# Fitting a Nanobody to a DUF4258 Domain-Containing Protein

The surface this nanobody covers on its target, a DUF4258 domain-containing protein, is a set of strands bearing several hydrophobic side chains, bordered by a helix and a loop with charged residues.

Target sequence: MAVLKKIHEFGKRNRIEFTHHARLRMYKRGISAEDIRECLLKGRIVESHPNDRPYPSYLLFLEDKYLYTVCAVAETKIYIITAYYP

Starting nanobody: QVKLEESGGGLVQAGRSLRLSCAASEHLDDLNSIGWFRQAPGKERESVAVIMPAIDKTSYADSVKGRFTISRDNAKKTLYLQMNSLKPEDTAVYYCAAKGFERLSSYSWGQGTQVTVSS

Predicted complex (target, then binder):
């Protein structure tokens, strides 16, 4: 899947922008920036919304940490919208 | 769930303008995205203009670029669509729709407001 490869590359190159909302939720939920990066590198896509505007959005799941990450994939970076445990 | 109510539709002559309003039950900054969609008779619903408040990014359909402007008043929890240089092709039911942060897979929709552009 081309988008998963793109997400992996943004994670590898640290082309990640955390929204204010995401940072607040991560703080409250005990989720680190490293947890998010791991989810981008090793997680699987569990929901795809390629027609979302302004940018396509995806829900990723990292099984090892039971972590969900919601992201929007722009041309040159990935925006972290929120993250949570089930 | 956020509740959304559109207003400002009507019958308007081609070349003229309308402004649509969408009243939201939540502060707009608490939404992942909010925007305007439209559905013409016999056609599928399409996005018109959508904003992601958290990153201050906006997208427009190619067919409305340069003519339509999305804007917001956070104090009034209201989203606007200024529609200039209206064409008969803009005739549709216009919907306000939003996604929250925790339910990526579903939009909350308003009831819609009819816009009819006569030639």
């Amino acid at each position: 899947m081309a988008v998963l490869k793109k997400i992996h590359e943004f994670g590898k190159r640290n082309r990640i922008e955390f929204t204010h909302h995401a940072r607040l939720r991560m703080y409250k939920r005990g989720i680190s920036a490293e947890d998010i990066r791991e989810c981008l590198l090793k997680g699987r896509i569990v929901e795809s919304h390629p027609n979302d505007r302004p940018y396509p959005s995806y829900l990723l799941f990292l099984e090892d940490k039971y972590l969900y990450t919601v992201c929007a994939v722009a041309e040159t970076k990935i925006y972290i919208i929120t993250a949570y445990y089930p | 769930q956020v509740k959304l109510e559109e207003s400002g539709g009507g019958l308007v002559q081609a070349g003229r303008s309308l402004r649509l309003s969408c009243a939201a039950s939540e502060h707009l900054d608490d939404l992942n995205s909010i925007g305007w969609f439209r559905q013409a008779p016999g056609k599928e619903r399409e996005s018109v203009a959508v904003i992601m408040p958290a990153i201050d990014k906006t997208s427009y359909a190619d067919s409305v670029k340069g003519r339509f402007t999305i804007s917001r008043d956070n104090a009034k929890k209201t989203l606007y669509l200024q529609m200039n240089s209206l064409k008969p092709e803009d005739t549709a039911v216009y919907y306000c729709a939003a996604k929250g942060f925790e339910r990526l897979s579903s939009y909350s929709w308003g009831q819609g407001t009819q816009v009819t552009v006569s030639s």

Every structure and outcome here reflects a computer model's view of the interface, not a laboratory measurement. Numbering is sequential along each chain, with no antibody scheme, and residues belong to the binder unless marked as the target's.

Initially, CDR2 lies against target Pro54, Tyr79 and Ile81, while CDR3 reaches target His21, Asp52 and Val70. Each candidate adds swaps to the current lead, the best design so far.

## Candidate 1

Problem: Does the V50L/L104V variant lose predicted affinity?

Solution: Yes, so the starting design stays. Leu50 rests on target Arg53 as valine did. Val104 makes a backbone hydrogen bond to target Glu47 but gives up leucine's broad contact, including target His49, Leu59 and Val70. The shorter side chain may not reach that patch.

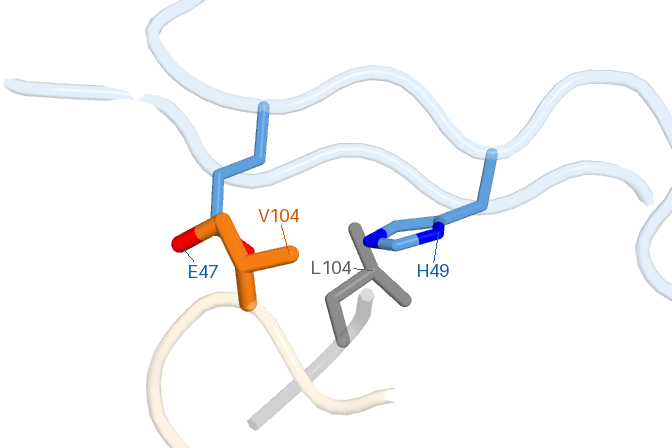
L104V near target Glu47 and His49, with the old binder overlaid on the new pose, the old side chain gray, the new orange and target residues blue. In every panel, a dashed line is a polar contact in that particular model; a bond that most other predictions lack is treated as absent in the text.

## Candidate 2

Problem: How does V50L/F101R/L104G compare with the current lead?

Solution: It probably underperforms by a wide margin. No reliable pose emerges, though removing both Phe101 from target His21 and Ile81 and Leu104 from the strands plausibly costs too much hydrophobic contact.

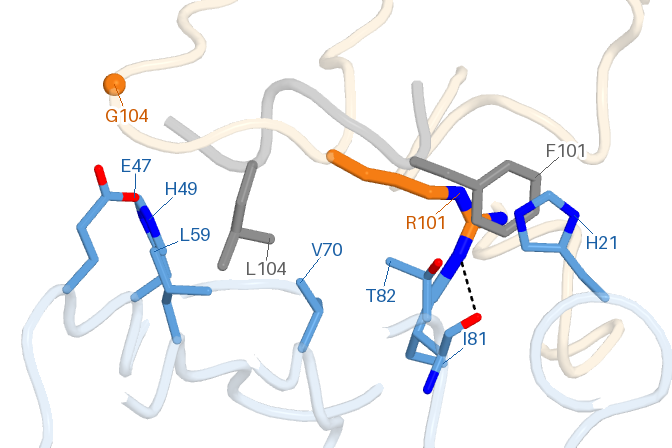
F101R/L104G with target His21, His49, Val70 and Ile81.

## Candidate 3

Problem: What binding outcome is expected for N32V/A54F?

Solution: Likely improved, making this the current lead. Val32 in CDR1 settles on target Ile81, which asparagine only grazed. Phe54 keeps alanine's contact with target Thr19 and adds target Tyr79 and Ile81, while Met52 leaves the latter. Better nonpolar coverage may explain the pair's gain.

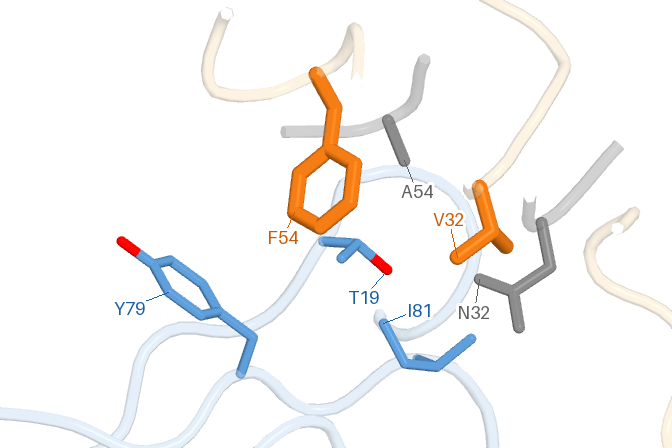
N32V/A54F beside target Thr19, Tyr79 and Ile81.

## Candidate 4

Problem: Is predicted binding worse or better with F54A/G100T/R103N?

Solution: Neither; it is about unchanged, and the current lead stays. Ala54 retains only target Thr19, and Met52 returns to target Ile81. Asn103 loses arginine's contact with target Tyr84, while position 100 still has no steady partner. Phe54 may be dispensable here, or the other swaps may compensate.

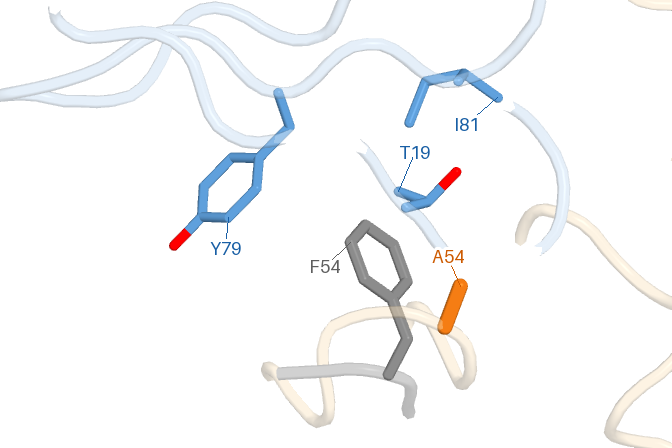
F54A beside target Thr19, Tyr79 and Ile81.

## Candidate 5

Problem: Is the computed effect of V32G/S33Q on affinity positive, negative or null?

Solution: Strongly negative. Gly32 has no side chain to cover target Ile81. Where serine brushed target Arg53, Gln33 hydrogen-bonds to its backbone and meets target Asp52. The pose shifts, and contacts with target Tyr79 and Tyr84 are lost, apparently outweighing the new bond.

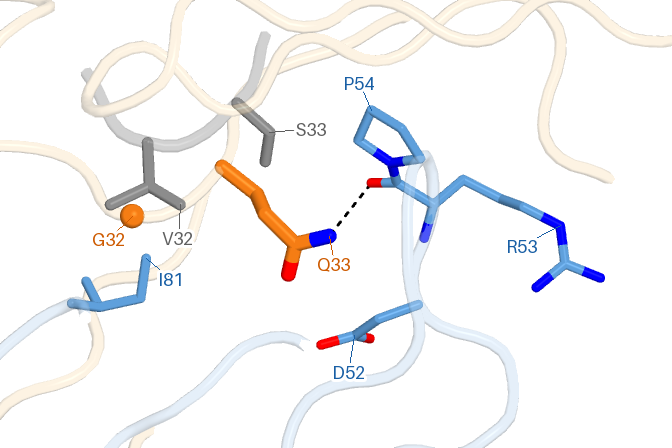
V32G/S33Q with target Asp52, Arg53 and Ile81.

## Candidate 6

Problem: True or false: S59Q/Y107K would cost some predicted binding?

Solution: True, predicted binding drops. Gln59 keeps serine's contact with target Pro54, and Lys107 forms a salt bridge with target Asp52, which tyrosine hardly reached. These favorable-looking contacts do not explain the decline.

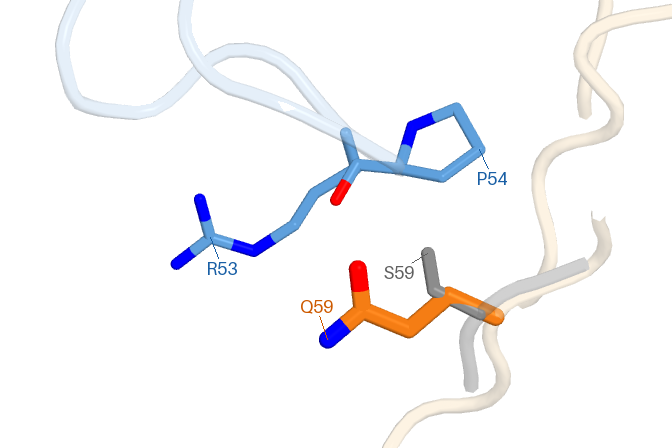
S59Q beside target Arg53 and Pro54.

## Candidate 7

Problem: Does the V32I/K57D/K99Y variant lose modelled affinity?

Solution: Yes, a great deal. Ile32 stays on target Ile81, and Asp57 keeps lysine's contacts while adding a hydrogen bond to target Tyr55. Tyr99 lies against target His49 and Asp52 but cannot replace lysine's salt bridge to the aspartate. That lost charge pair is a likely, though not isolated, cause.

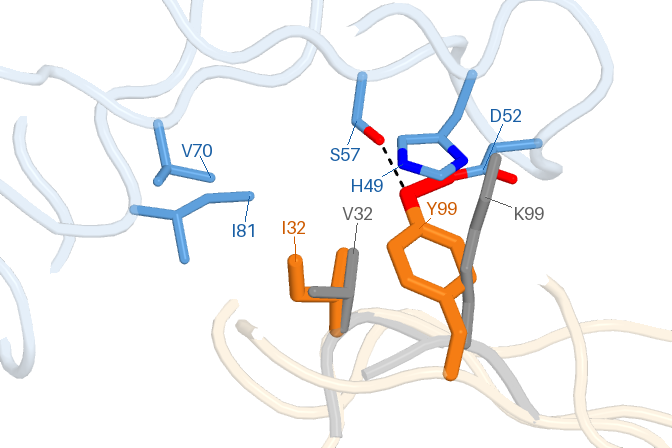
V32I/K99Y near target His49, Asp52 and Ile81, with the old binder overlaid on the new pose.

## Candidate 8

Problem: How does S59I/F101Y fare against the current lead?

Solution: It probably matches it, and is not kept. Ile59 adds target Arg53 to serine's contact with target Pro54. Tyr101 touches target Thr19, His21 and Ile81 just as phenylalanine does, suggesting that the hydroxyl is tolerated.

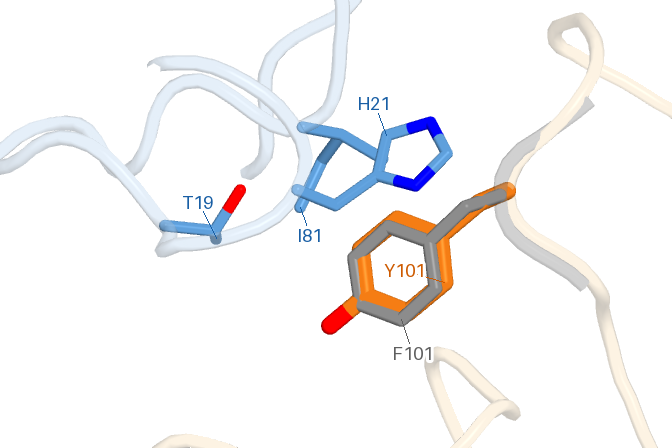
F101Y with target Thr19, His21 and Ile81.

## Candidate 9

Problem: What should we expect of binding with T58K/K99H?

Solution: Likely severely impaired. Lys58 loses threonine's faint contact with target Pro54. His99 trades the salt bridge to target Asp52 for packing and a hydrogen bond, and the pose shifts. Histidine is mostly neutral, so this again suggests that position 99 needs a positive charge.

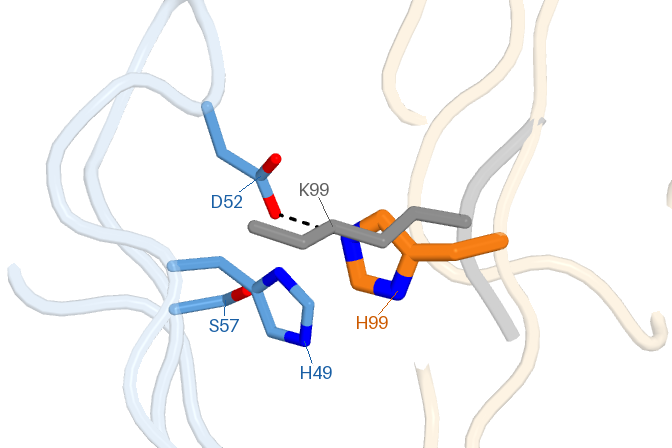
K99H near target His49, Asp52 and Ser57, with the old binder overlaid on the new pose.

## Candidate 10

Problem: Is computed binding worse or better with V32F/I55F?

Solution: Much worse. Phe32 keeps target Ile81 and adds target Ala72. Phe55 leaves isoleucine's partner, target Tyr55, for target Glu17 and Thr19, while Lys57 loses target Pro54 and Tyr55. The bulky rings may pry CDR2 off this loop.

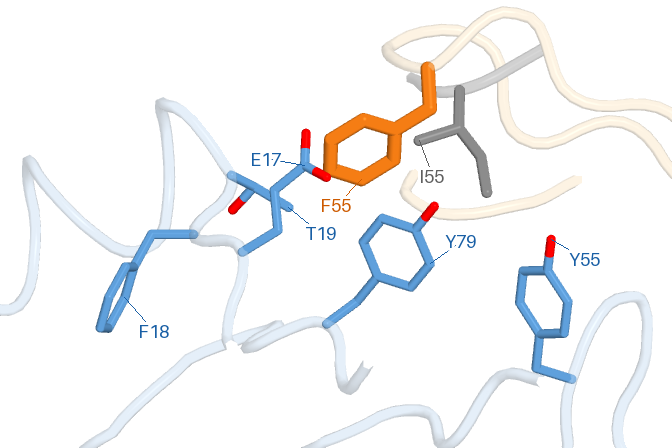
I55F among target Glu17, Thr19, Tyr55 and Tyr79.

## Candidate 11

Problem: Is the predicted effect of I55F/F101R on affinity positive, negative or null?

Solution: Negative. Phe55 again leaves target Tyr55. Arg101 keeps target His21 but loses phenylalanine's contacts with target Thr19 and Ile81, and sits near the positive target Arg25. Disturbed packing and charge repulsion could both contribute.

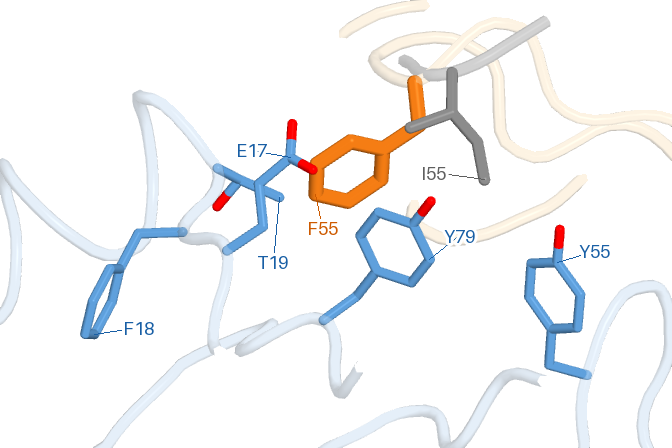
I55F with target Glu17, Phe18, Thr19, Tyr55 and Tyr79.

## Candidate 12

Problem: How does T58S/F101L measure up to the current lead?

Solution: It probably performs about equally, so the current lead stays. Ser58, like threonine, only skims target Pro54. Leu101 keeps target His21 and exchanges target Thr19 and Ile81 for target Thr82. Leu104 gains a backbone hydrogen bond to target His49 while Val32 leaves target Ile81, so gains and losses may cancel.

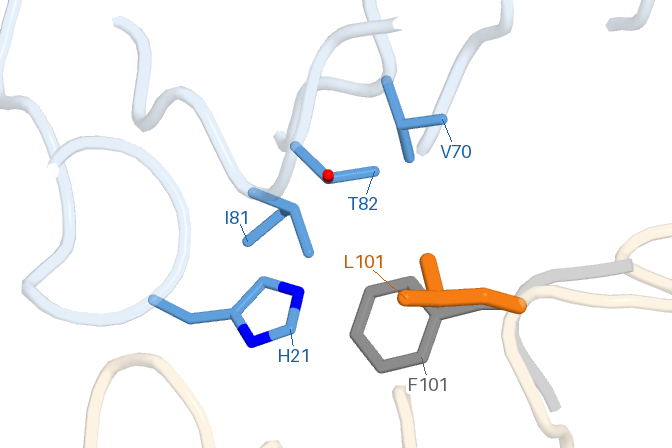
F101L near target His21, Ile81 and Thr82, with the old binder overlaid on the new pose.

## Candidate 13

Problem: Does the G100T/F101L variant lose predicted affinity?

Solution: No, it is predicted to gain greatly and becomes the current lead. Leu101 again meets target His21 and Thr82, Phe54 moves from target Thr19 and Tyr79 to target His21, and Leu104 makes its backbone bond to target His49.

These contacts resemble those of candidate 12, so they do not explain the gain. Thr100, like glycine, has no steady partner but might stiffen CDR3. Since candidate 4 carries it without net benefit, the combination may be what matters.

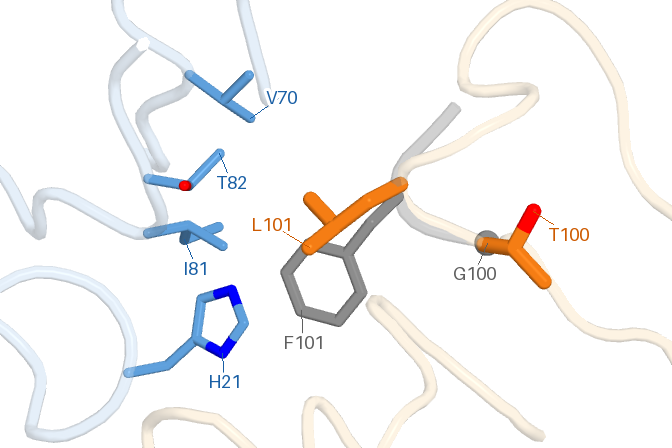
G100T/F101L near target His21, Val70 and Thr82, with the old binder overlaid on the new pose.

## Candidate 14

Problem: How does E102R/S106K compare with the current lead?

Solution: It probably matches it, and is set aside. Neither CDR3 position steadily touches the target before or after, which may be why the added positive charge matters little.

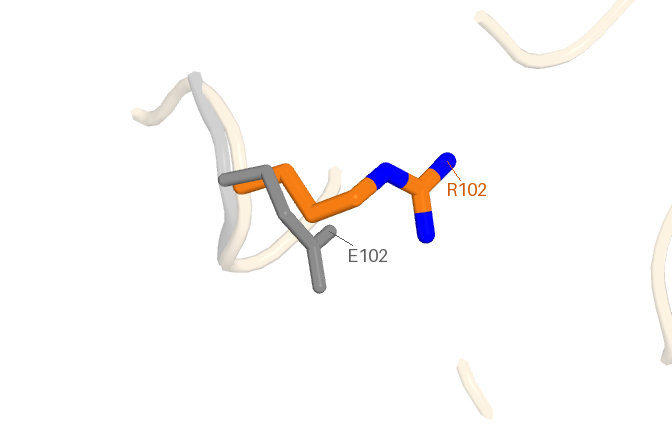
E102R, with no target residue near enough to draw.

## Candidate 15

Problem: What is the expected binding outcome of V50I/M52T/L101E?

Solution: Likely greatly impaired. Ile50 loosens valine's contact with target Arg53, and Thr52 loses methionine's reach to target Ala72. Glu101 hydrogen-bonds to target His21, where leucine packed, and forms salt bridges with target Arg25 and Arg29. These bonds may not repay the lost packing and the cost of stripping water from a charge.

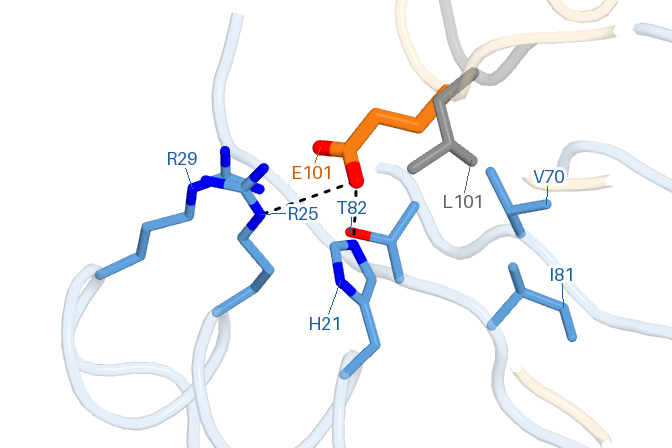
L101E with target His21, Arg25, Arg29 and Thr82.

## Candidate 16

Problem: Is modelled binding worse or better with M52W/S59V?

Solution: Far worse. In the current lead, Met52 touches target Pro54 and Ala72, and Ser59 shares that proline. The variant cannot be placed reliably, so crowding by tryptophan is only a guess.

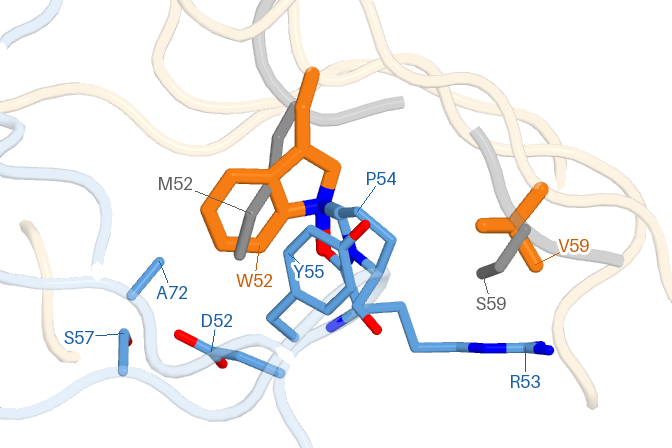
M52W/S59V with target Arg53, Pro54 and Ala72.

## Candidate 17

Problem: Is the expected effect of I55M/K99E on affinity positive, negative or null?

Solution: Sharply negative. The pose is too uncertain to tell whether Met55 keeps isoleucine's contacts with target Tyr55 and Tyr79. Glu99 replaces the salt bridge partner of target Asp52 with a like charge, plausibly turning attraction into repulsion.

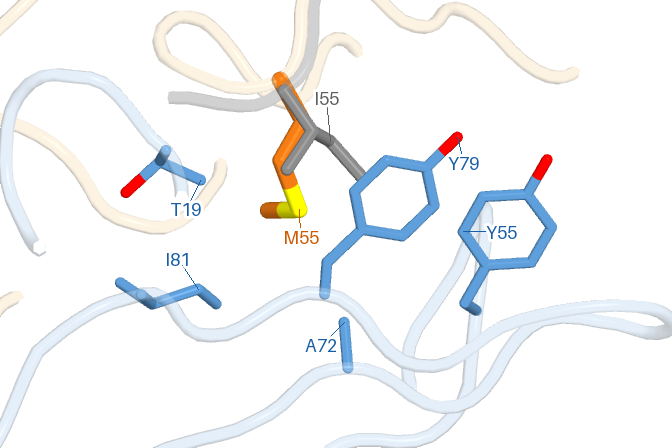
I55M near target Tyr55 and Tyr79, with the variant overlaid on the earlier design's pose.

## Candidate 18

Problem: True or false: D30S/V32L/R103N would cost some predicted binding?

Solution: False; predicted binding improves, and these swaps are kept. Leu32 restores the contact with target Ile81 that valine had lost, perhaps through its longer reach. Positions 30 and 103 have no steady partners before or after, though indirect contributions remain possible.

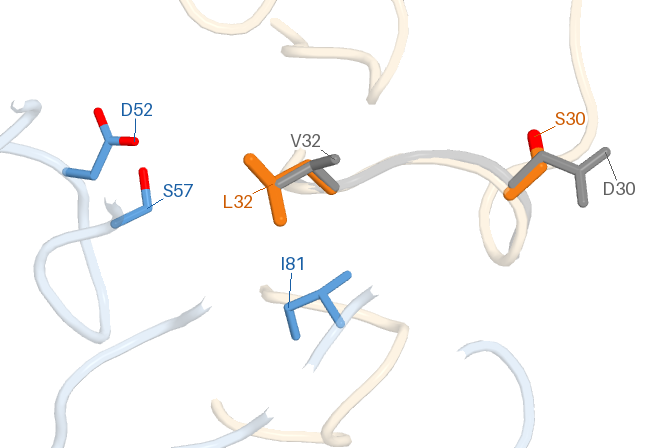
D30S/V32L with target Asp52, Ser57 and Ile81.

## What this target wants

Candidate 18 is the best design overall. It carries D30S/N32L/A54F/G100T/F101L/R103N, has a confidently modelled interface and is predicted to bind far better than the start.

Final nanobody: QVKLEESGGGLVQAGRSLRLSCAASEHLDSLLSIGWFRQAPGKERESVAVIMPFIDKTSYADSVKGRFTISRDNAKKTLYLQMNSLKPEDTAVYYCAAKTLENLSSYSWGQGTQVTVSS

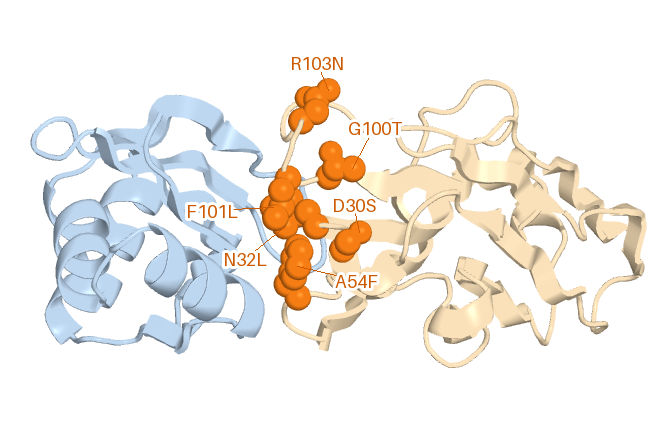
The final complex, with the target pale blue, the binder pale orange and side chains that differ from the start as orange spheres.

The predictions favor hydrophobic packing around a salt bridge between Lys99 and target Asp52. Leu32 and Phe54 cover target Ile81. Leu101, best in company with Thr100, meets target His21 and Thr82, while Leu104 rests on target Val70 and makes a backbone hydrogen bond to target His49. Along the target loop from Arg53 to Tyr55, the favored side chains are the nonpolar, moderately sized Val50, Met52 and Ile55, supported by Lys57 and Ser59.

The predictions argue against replacing Lys99, shrinking Leu104, placing a charge at 101, using glycine or phenylalanine at 32, and putting large rings at 52 or 55. Each warning is an inference from combined swaps. New polar bonds alone are a poor guide here, since several candidates gain them and still lose predicted affinity.